Recognition of a DUF3768 domain by an antibody Fv

The target is a DUF3768 domain-containing protein from Acaryochloris, or possibly one domain of it: MTITEATQATTIAQLNDRFRQGDHTLGQVYTTQLVQGLSSEEQQELFRLVRTFDDFNLSNDPRGEHNFGRIKFKGEVFNFKIDYYSPDLIHGSEDPEDLTITIRVLTLMHSSEY

The starting binder pairs heavy and light variable domains: VH: QVQLQESGPGLVKPSETLSLTCTVSGFSVSNSNLHWVRQAPGKGLEWLGVIIDSDIIYYNTPFTSRLTISVDTSKNQFSLKLSSVTAADTAVYYCARTDPTAIAHWGQGTLVTVSS VL: EIVLTQSPDFQSVTPKEKVTITCRASQSVSDRLHWYQQKPDQSPKLLIKHATELASGIPSRFSGSGSGTDFTLTINSLEAEDAATYYCQQFYDLPVTFGQGTKLEIK

The two are predicted to dock like this:
């Protein structure tokens, strides 16, 4: 891995962490039907677990981008994932580090909805 | 839906290169973590390597000098080449896919026999 | 490299009985321990992911437990179709490794 490649992976992970931790200037956050079925209090706790998530390793984060995680909550498993879109929200971003052409989308879902 | 299918010669001569292709459908090789695993007759499963998003490749240590994993995104295929084979390389070879964090989808496997 | 040691290597079992298979890792793999079933001439089939999570389409008689280094696969009421070889597998760290396998036969 070259210095440039290592720097790019680190930068993407830092942007994804900022977004996941609450910087919604970087994108949009969605929940799926099963998450929406949780109580208001349960959803708040689940998002807290998303914001504090740090269990990244090669099995769930092989590119080091911090764009996916599994969260165990009340005996169930939920996933968050971050996708990188161009401003049209249809096509993928050509450069996830370039905030002028990238809108991040975080989706929080029950693992059965993945 | 999600399918993986191994193809290639079933017989390879000693010292030659074993070459297999995995054709996939229902997903893109560009957005997938794809593995090669083999199983010698009557033996257990042995992981060979993984290609991540058609980009990053990790090989199991004993194979680093002989094994090449590659991808052809235009054909939605990924491939294995194992050079300098011996009878010890006779096995059923599987391609498989992680989804999302466990190896969940497997091809049917193809037996490759190394023999004169 | 993380070594997975299964026990027993082989077990002959009467239908309807409870079967327990263990897997011990040489170092902690957290919950990144998965179980596979393989019938003769077939591909491995994912049974349990992340130590305890039943994979899609797998009968509820299968369950998994454990974390860290000690893991158990349980078949609560064995059926004839469960005759197979069972493997544990870890992907906490590279290289991905499998246990040596446990063969179950029907008496």
């Amino acid at each position: 891995m070259t210095i440039t490649e290592a720097t790019q992976a680190t930068t993407i992970a830092q942007l994804n962490d900022r977004f996941r931790q609450g910087d919604h200037t970087l994108g949009q956050v969605y929940t799926t039907q099963l998450v929406q079925g949780l109580s208001s209090e349960e959803q708040q706790e689940l998002f807290r677990l998303v914001r504090t998530f740090d269990d990244f390793n090669l099995s769930n984060d092989p590119r080091g981008e911090h764009n996916f995680g599994r969260i165990k909550f009340k005996g169930e498993v939920f996933n968050f994932k971050i996708d990188y879109y161009s401003p049209d929200l249809i096509h993928g971003s050509e450069d996830p580090e370039d905030l002028t052409i990238t809108i991040r989308v975080l989706t929080l879902m029950h693992s059965s909805e993945y | 839906q999600v399918q993986l299918q191994e193809s290639g010669p079933g017989l390879v001569k000693p010292s030659e290169t074993l070459s297999l292709t995995c054709t996939v459908s229902g997903f893109s090789v560009s957005n997938s973590n794809l593995h090669w695993v083999r199983q010698a007759p009557g033996k257990g499963l042995e992981w060979l390597g993984v290609i991540i998003d058609s980009d990053i490749i990790y090989y199991n240590t004993p194979f680093t000098s002989r094994l090449t994993i590659s991808v052809d995104t235009s054909k939605n295929q990924f491939s294995l080449k194992l050079s300098s084979v011996t009878a010890a390389d006779t096995a059923v070879y599987y391609c498989a896919r992680t989804d999302p964090t466990a190896i969940a989808h497997w091809g049917q496997g193809t037996l490759v026999t190394v023999s004169s | 490299e993380i070594v997975l040691t299964q026990s027993p290597d082989f077990q002959s079992v009467t239908p309807k009985e409870k079967v327990t298979i263990t897997c011990r890792a040489s170092q902690s793999v957290s919950d990144r321990l998965h179980w596979y079933q393989q019938k003769p001439d077939q591909s491995p089939k994912l049974l349990i992911k992340h130590a305890t999570e039943l994979a899609s389409g797998i009968p509820s008689r299968f369950s998994g437990s454990g974390s860290g280094t000690d893991f158990t696969l349980t078949i609560n009421s064995l059926e004839a179709e469960d005759a197979a070889t069972y493997y544990c597998q870890q992907f906490y760290d590279l290289p991905v490794t499998f246990g040596q396998g446990t063969k179950l036969e029907i008496k």

Binder residues carry the prefix H: or L:, and target residues carry none. Numbering is sequential along each chain rather than by an antibody scheme. None of these binders has been made or assayed; all structures and binding effects are predictions.

The site combines target loop residues D55 to N60, P62 and R63 with strand residues F68, R70, K72 and V77. It offers basic side chains, the acidic D55, and nonpolar surface at L58 and P62. Each mutant is built on and compared with the running best, initially the starting design, and its mutations carry forward only if it is superior.

The mutation H:I52F, in CDR-H2, greatly reduces predicted binding. The isoleucine rests against P62. The mutant has no reliable modelled pose, so its contacts cannot explain the loss.

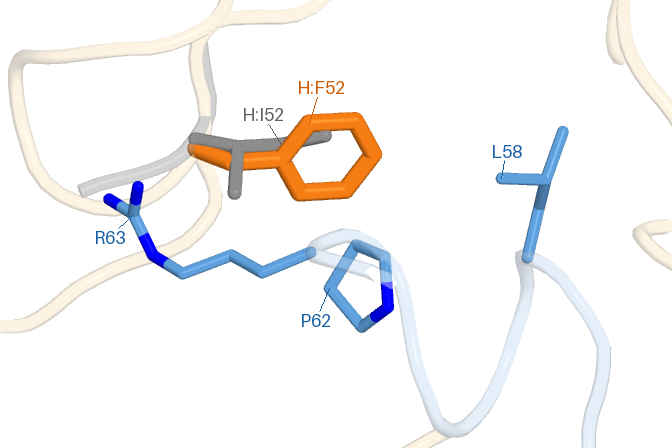
H:I52F beside target L58, P62 and R63, with the old side chain gray, the new one orange and target residues blue. Here and below, any dashes link polar atoms that lie close in one sampled model; some don't hold up in repeat predictions, and the text doesn't count them.

H:D55W, in the same loop, is far inferior by the score. It removes a salt bridge to R63, a plausible cost, although the placement of the tryptophan is uncertain.

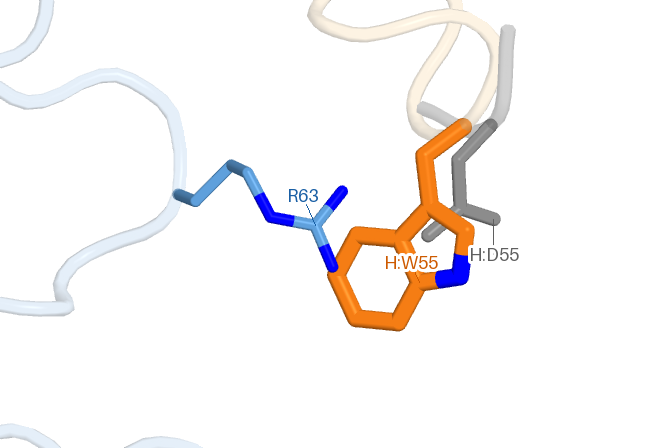
H:D55W near target R63, with the mutant laid onto the earlier design's pose.

Combining L:E53L in CDR-L2 with L:Y92K in CDR-L3 sharply reduces predicted binding. The glutamate pairs with R70 and lies against V77, while the tyrosine grazes N57. No dependable pose emerges, but a more positive binder may suit this basic site poorly.

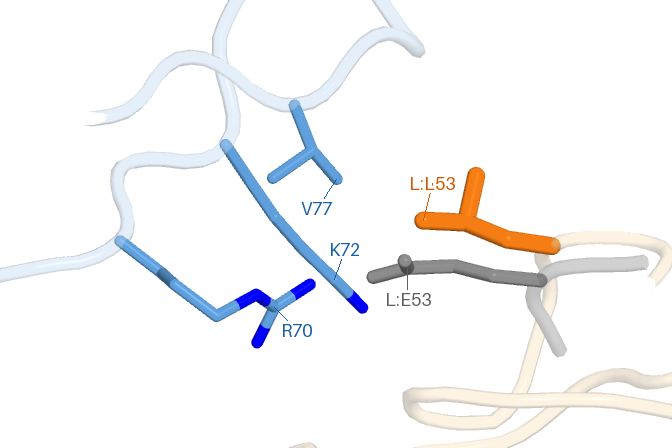
L:E53L with target R70, K72 and V77.

The mutant carrying H:Y58M in CDR-H2 and L:H50E in CDR-L2 is inferior by the score. The tyrosine only brushes L58, whereas the histidine leans on R70 and hydrogen-bonds to it. How the replacements sit is unresolved.

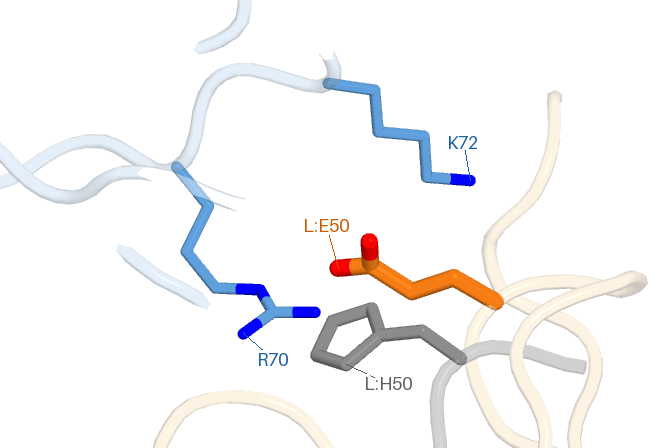
L:H50E with target R70 and K72.

With H:Y58I and L:Y92L, predicted binding is greatly reduced. The tyrosines make only marginal contact, with L58 and N57 respectively, and the mutant cannot be placed reliably, so the contacts leave this loss unexplained.

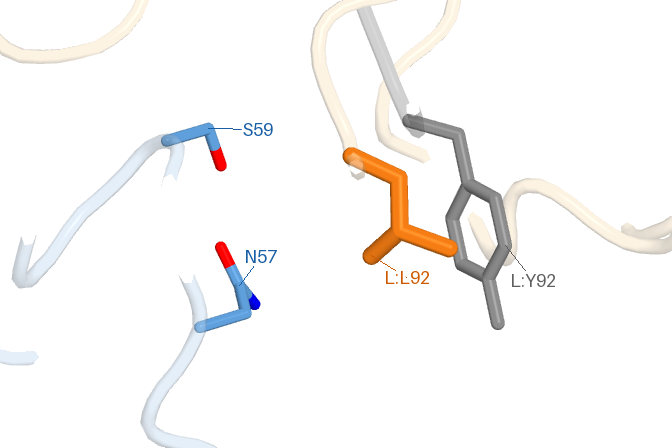
L:Y92L near target N57 and S59.

L:H50Q alone is far inferior by the score. Glutamine can still form hydrogen bonds, which suggests that the histidine ring's fit against R70 matters, though the mutant's pose is too uncertain to confirm this.

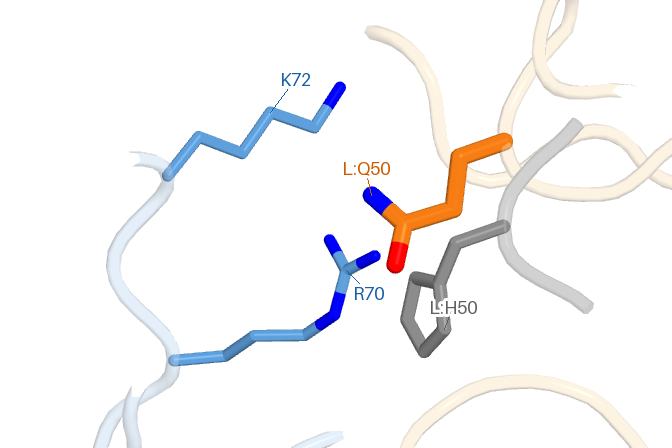
L:H50Q with target R70 and K72.

L:R32V, in CDR-L1, greatly improves predicted binding and becomes the running best. The arginine forms a salt bridge with D55 and hydrogen-bonds to its backbone and to S59; valine merely skims N57 and S59. Elsewhere, hydrogen bonds appear from L:S30 to D55, from H:Y58 to the P62 backbone, and from the H:T101 backbone to S59, while the L:F91 backbone loses its bond to S59. The smaller residue may let the surrounding loops settle more favorably, outweighing the arginine's own contacts.

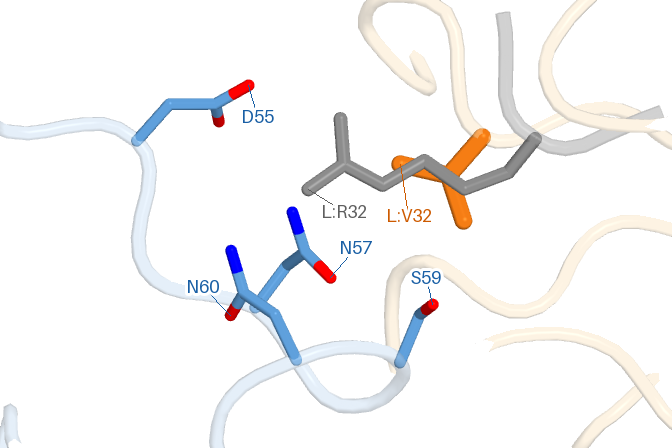
L:R32V among target D55, N57, S59 and N60.

Adding L:T52D in CDR-L2 and L:L94A in CDR-L3 gives a mutant superior by the score, and both are kept. Aspartate turns a glancing contact with K72 into a salt bridge, and L:E53 now lies against that lysine too. Alanine largely withdraws from L58, where H:Y58 gains contact. The charge pairing is a likely contributor, but neither mutation is tested alone.

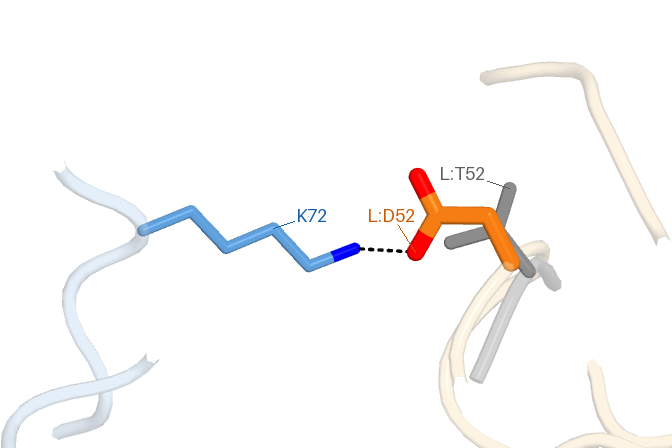
L:T52D beside target K72.

H:D53E in CDR-H2, together with H:P100M in CDR-H3, reduces predicted binding. Glutamate makes a salt bridge with R63, which the aspartate now scarcely reaches, and methionine adds F68 to the proline's contact with Y114. L:E53 loses its packing against K72, but the contacts otherwise look favorable and do not readily explain the result.

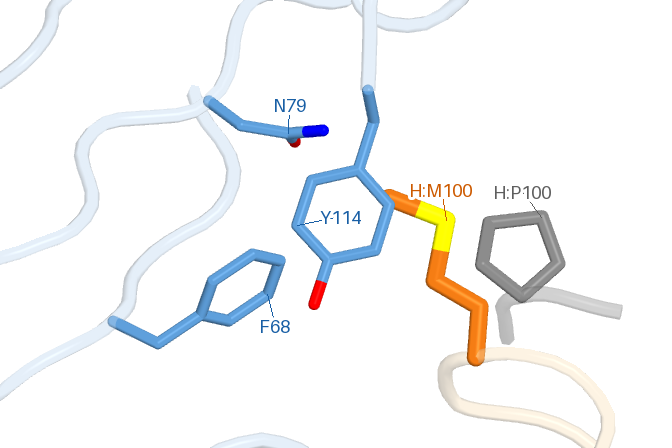
H:P100M with target F68, N79 and Y114.

The combination H:I52F, H:P100D and H:T101L is superior by the score and becomes the running best. Phenylalanine covers L58 and P62, where isoleucine meets P62 and R63. In CDR-H3, aspartate trades the Y114 contact for a salt bridge to R70, and leucine keeps the threonine's packing against S59, N60 and R70 without its backbone hydrogen bond. R70 also ends up near the like-charged framework residue L:K49. Since H:I52F alone is far inferior in the starting design, either its effect depends on context or its companions outweigh it.

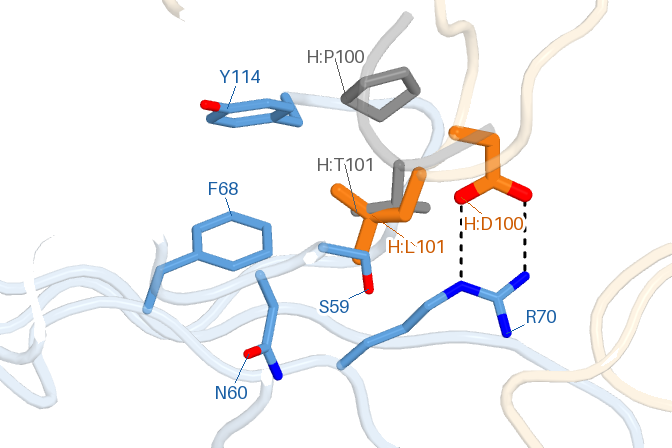
H:T101L and H:P100D with target S59, N60, F68, R70 and Y114.

H:L101P with L:S30R leaves predicted binding much reduced. Proline restores a backbone hydrogen bond to S59 but packs only against R70. In CDR-L1, arginine replaces the serine's hydrogen bond to D55 with salt bridges to D54 and D55. These apparently fail to offset lost packing, or the bulky arginine carries its own cost.

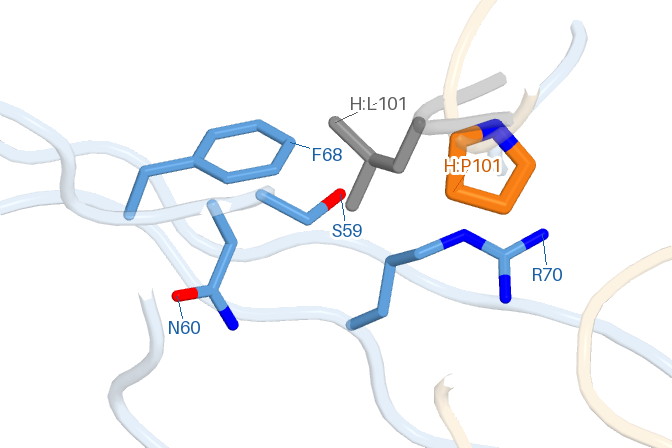
H:L101P with target S59, N60, F68 and R70.

The mutant with H:F52H, L:E53D and L:D93Q is far inferior by the score. Histidine retains P62 but loses L58, the shorter acid retains R70 but loses K72, and L:93 stays at the fringe of L58. R70 also exchanges H:D100 for L:D31 as a partner. Poorer coverage of L58 and K72 may be responsible.

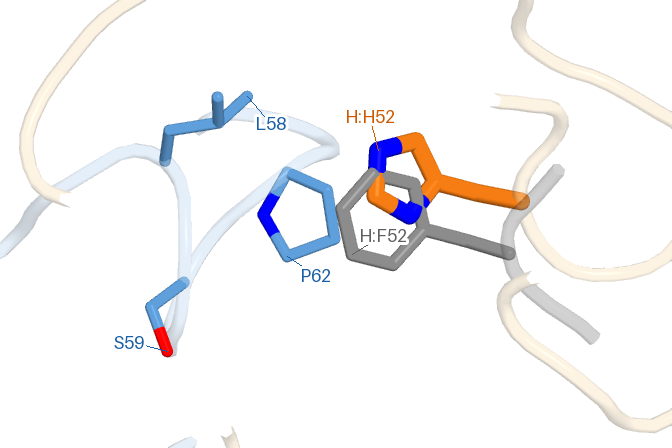
H:F52H beside target L58, S59 and P62.

Together, H:Y58F, L:H50E and L:Y92H strongly reduce predicted binding. Phenylalanine stays against L58 but lacks the hydroxyl that bonds to the P62 backbone. Glutamate replaces ring packing against R70 with a salt bridge, and the new histidine preserves the tyrosine's contacts while adding a hydrogen bond to D55. The lost hydroxyl or the lost ring at L:50 may matter more than these polar gains.

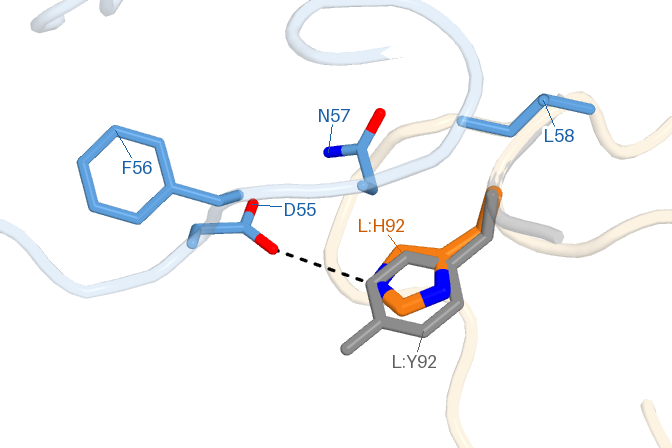
L:Y92H with target D55, F56, N57 and L58.

H:D55Y paired with L:V32L is inferior by the score. Tyrosine lies against R63 in place of a salt bridge, and leucine presses more closely on N57 than valine does. Either the missing charge or the added bulk could account for this.

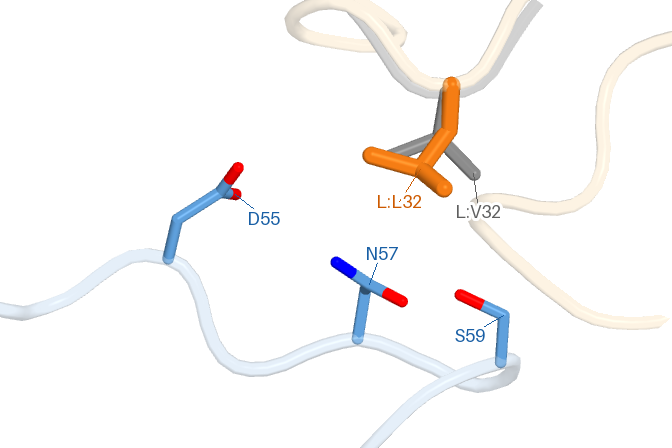
L:V32L near target D55, N57 and S59.

When H:F52L accompanies L:V32K, predicted binding is greatly reduced. Leucine touches P62 but no longer L58. Lysine lies against N57 and forms a salt bridge with D55, recalling the original arginine and again suggesting that a long cation fits poorly here.

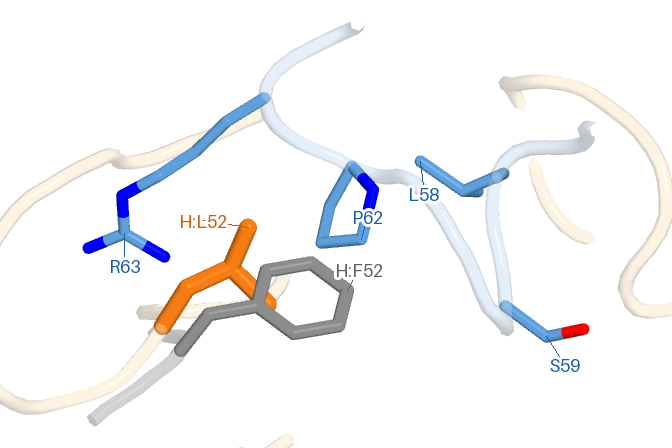
H:F52L with target L58, S59, P62 and R63.

H:F52I, H:L101H and L:E53N make a mutant far inferior by the score. Isoleucine gives up L58. Histidine hydrogen-bonds to S59 and meets F68 but leaves N60 and R70, while asparagine holds no lasting target contact. R70 gains L:D31 but loses H:D100 as well as L:E53, so a disrupted charge network is one likely cause.

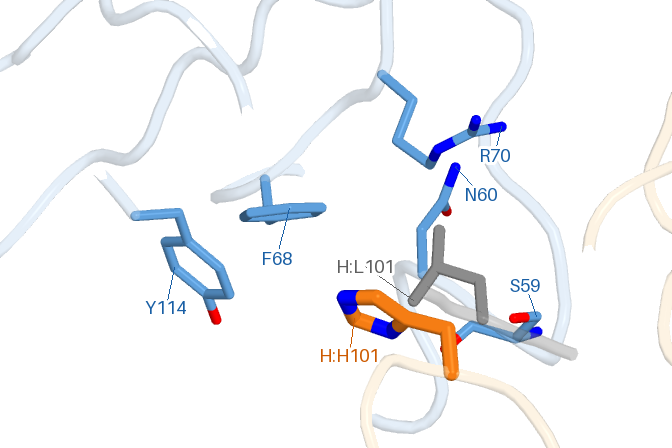
H:L101H with target S59, N60, F68, R70 and Y114.

The overall best carries H:I52F, H:P100D, H:T101L, L:R32V, L:T52D and L:L94A. It is far superior to the start by the score, and its interface is modelled with confidence. Its sequence is: VH: QVQLQESGPGLVKPSETLSLTCTVSGFSVSNSNLHWVRQAPGKGLEWLGVIFDSDIIYYNTPFTSRLTISVDTSKNQFSLKLSSVTAADTAVYYCARTDDLAIAHWGQGTLVTVSS VL: EIVLTQSPDFQSVTPKEKVTITCRASQSVSDVLHWYQQKPDQSPKLLIKHADELASGIPSRFSGSGSGTDFTLTINSLEAEDAATYYCQQFYDAPVTFGQGTKLEIK

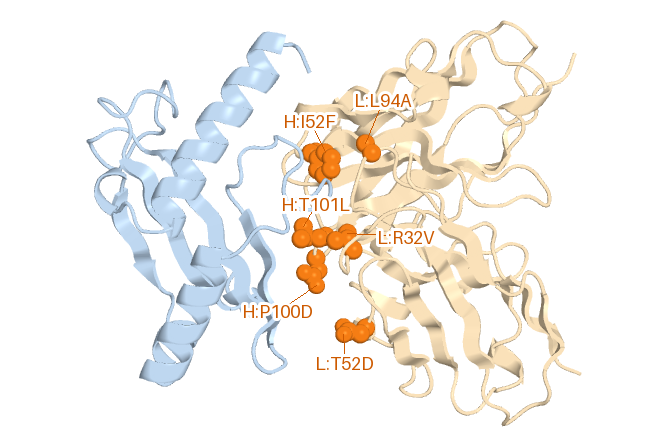
The whole final complex, target pale blue and binder pale orange, with side chains that differ from the start as orange spheres.

The predictions favor acids facing the target's basic residues: H:D55 at R63, H:D100 at R70, L:D31 and L:D52 at K72, and L:E53 reaching both R70 and K72. They also favor aromatic and nonpolar cover over the target loop, with H:F52 and H:Y58 at L58 and P62, H:I56 at P62 and R63, H:L101 across S59, N60 and R70, and L:F91 and L:Y92 along N57 to S59. Many of these preferences rest on combined mutations or on modelled contacts alone.

The clearest predicted preferences are a compact valine at L:32 and a histidine at L:50 against R70. The predictions argue against long cations at L:32, aromatic replacements for the acid at H:55, and shortening or neutralizing L:E53. An added salt bridge is not enough by itself, since several mutants gain one and still show reduced predicted binding.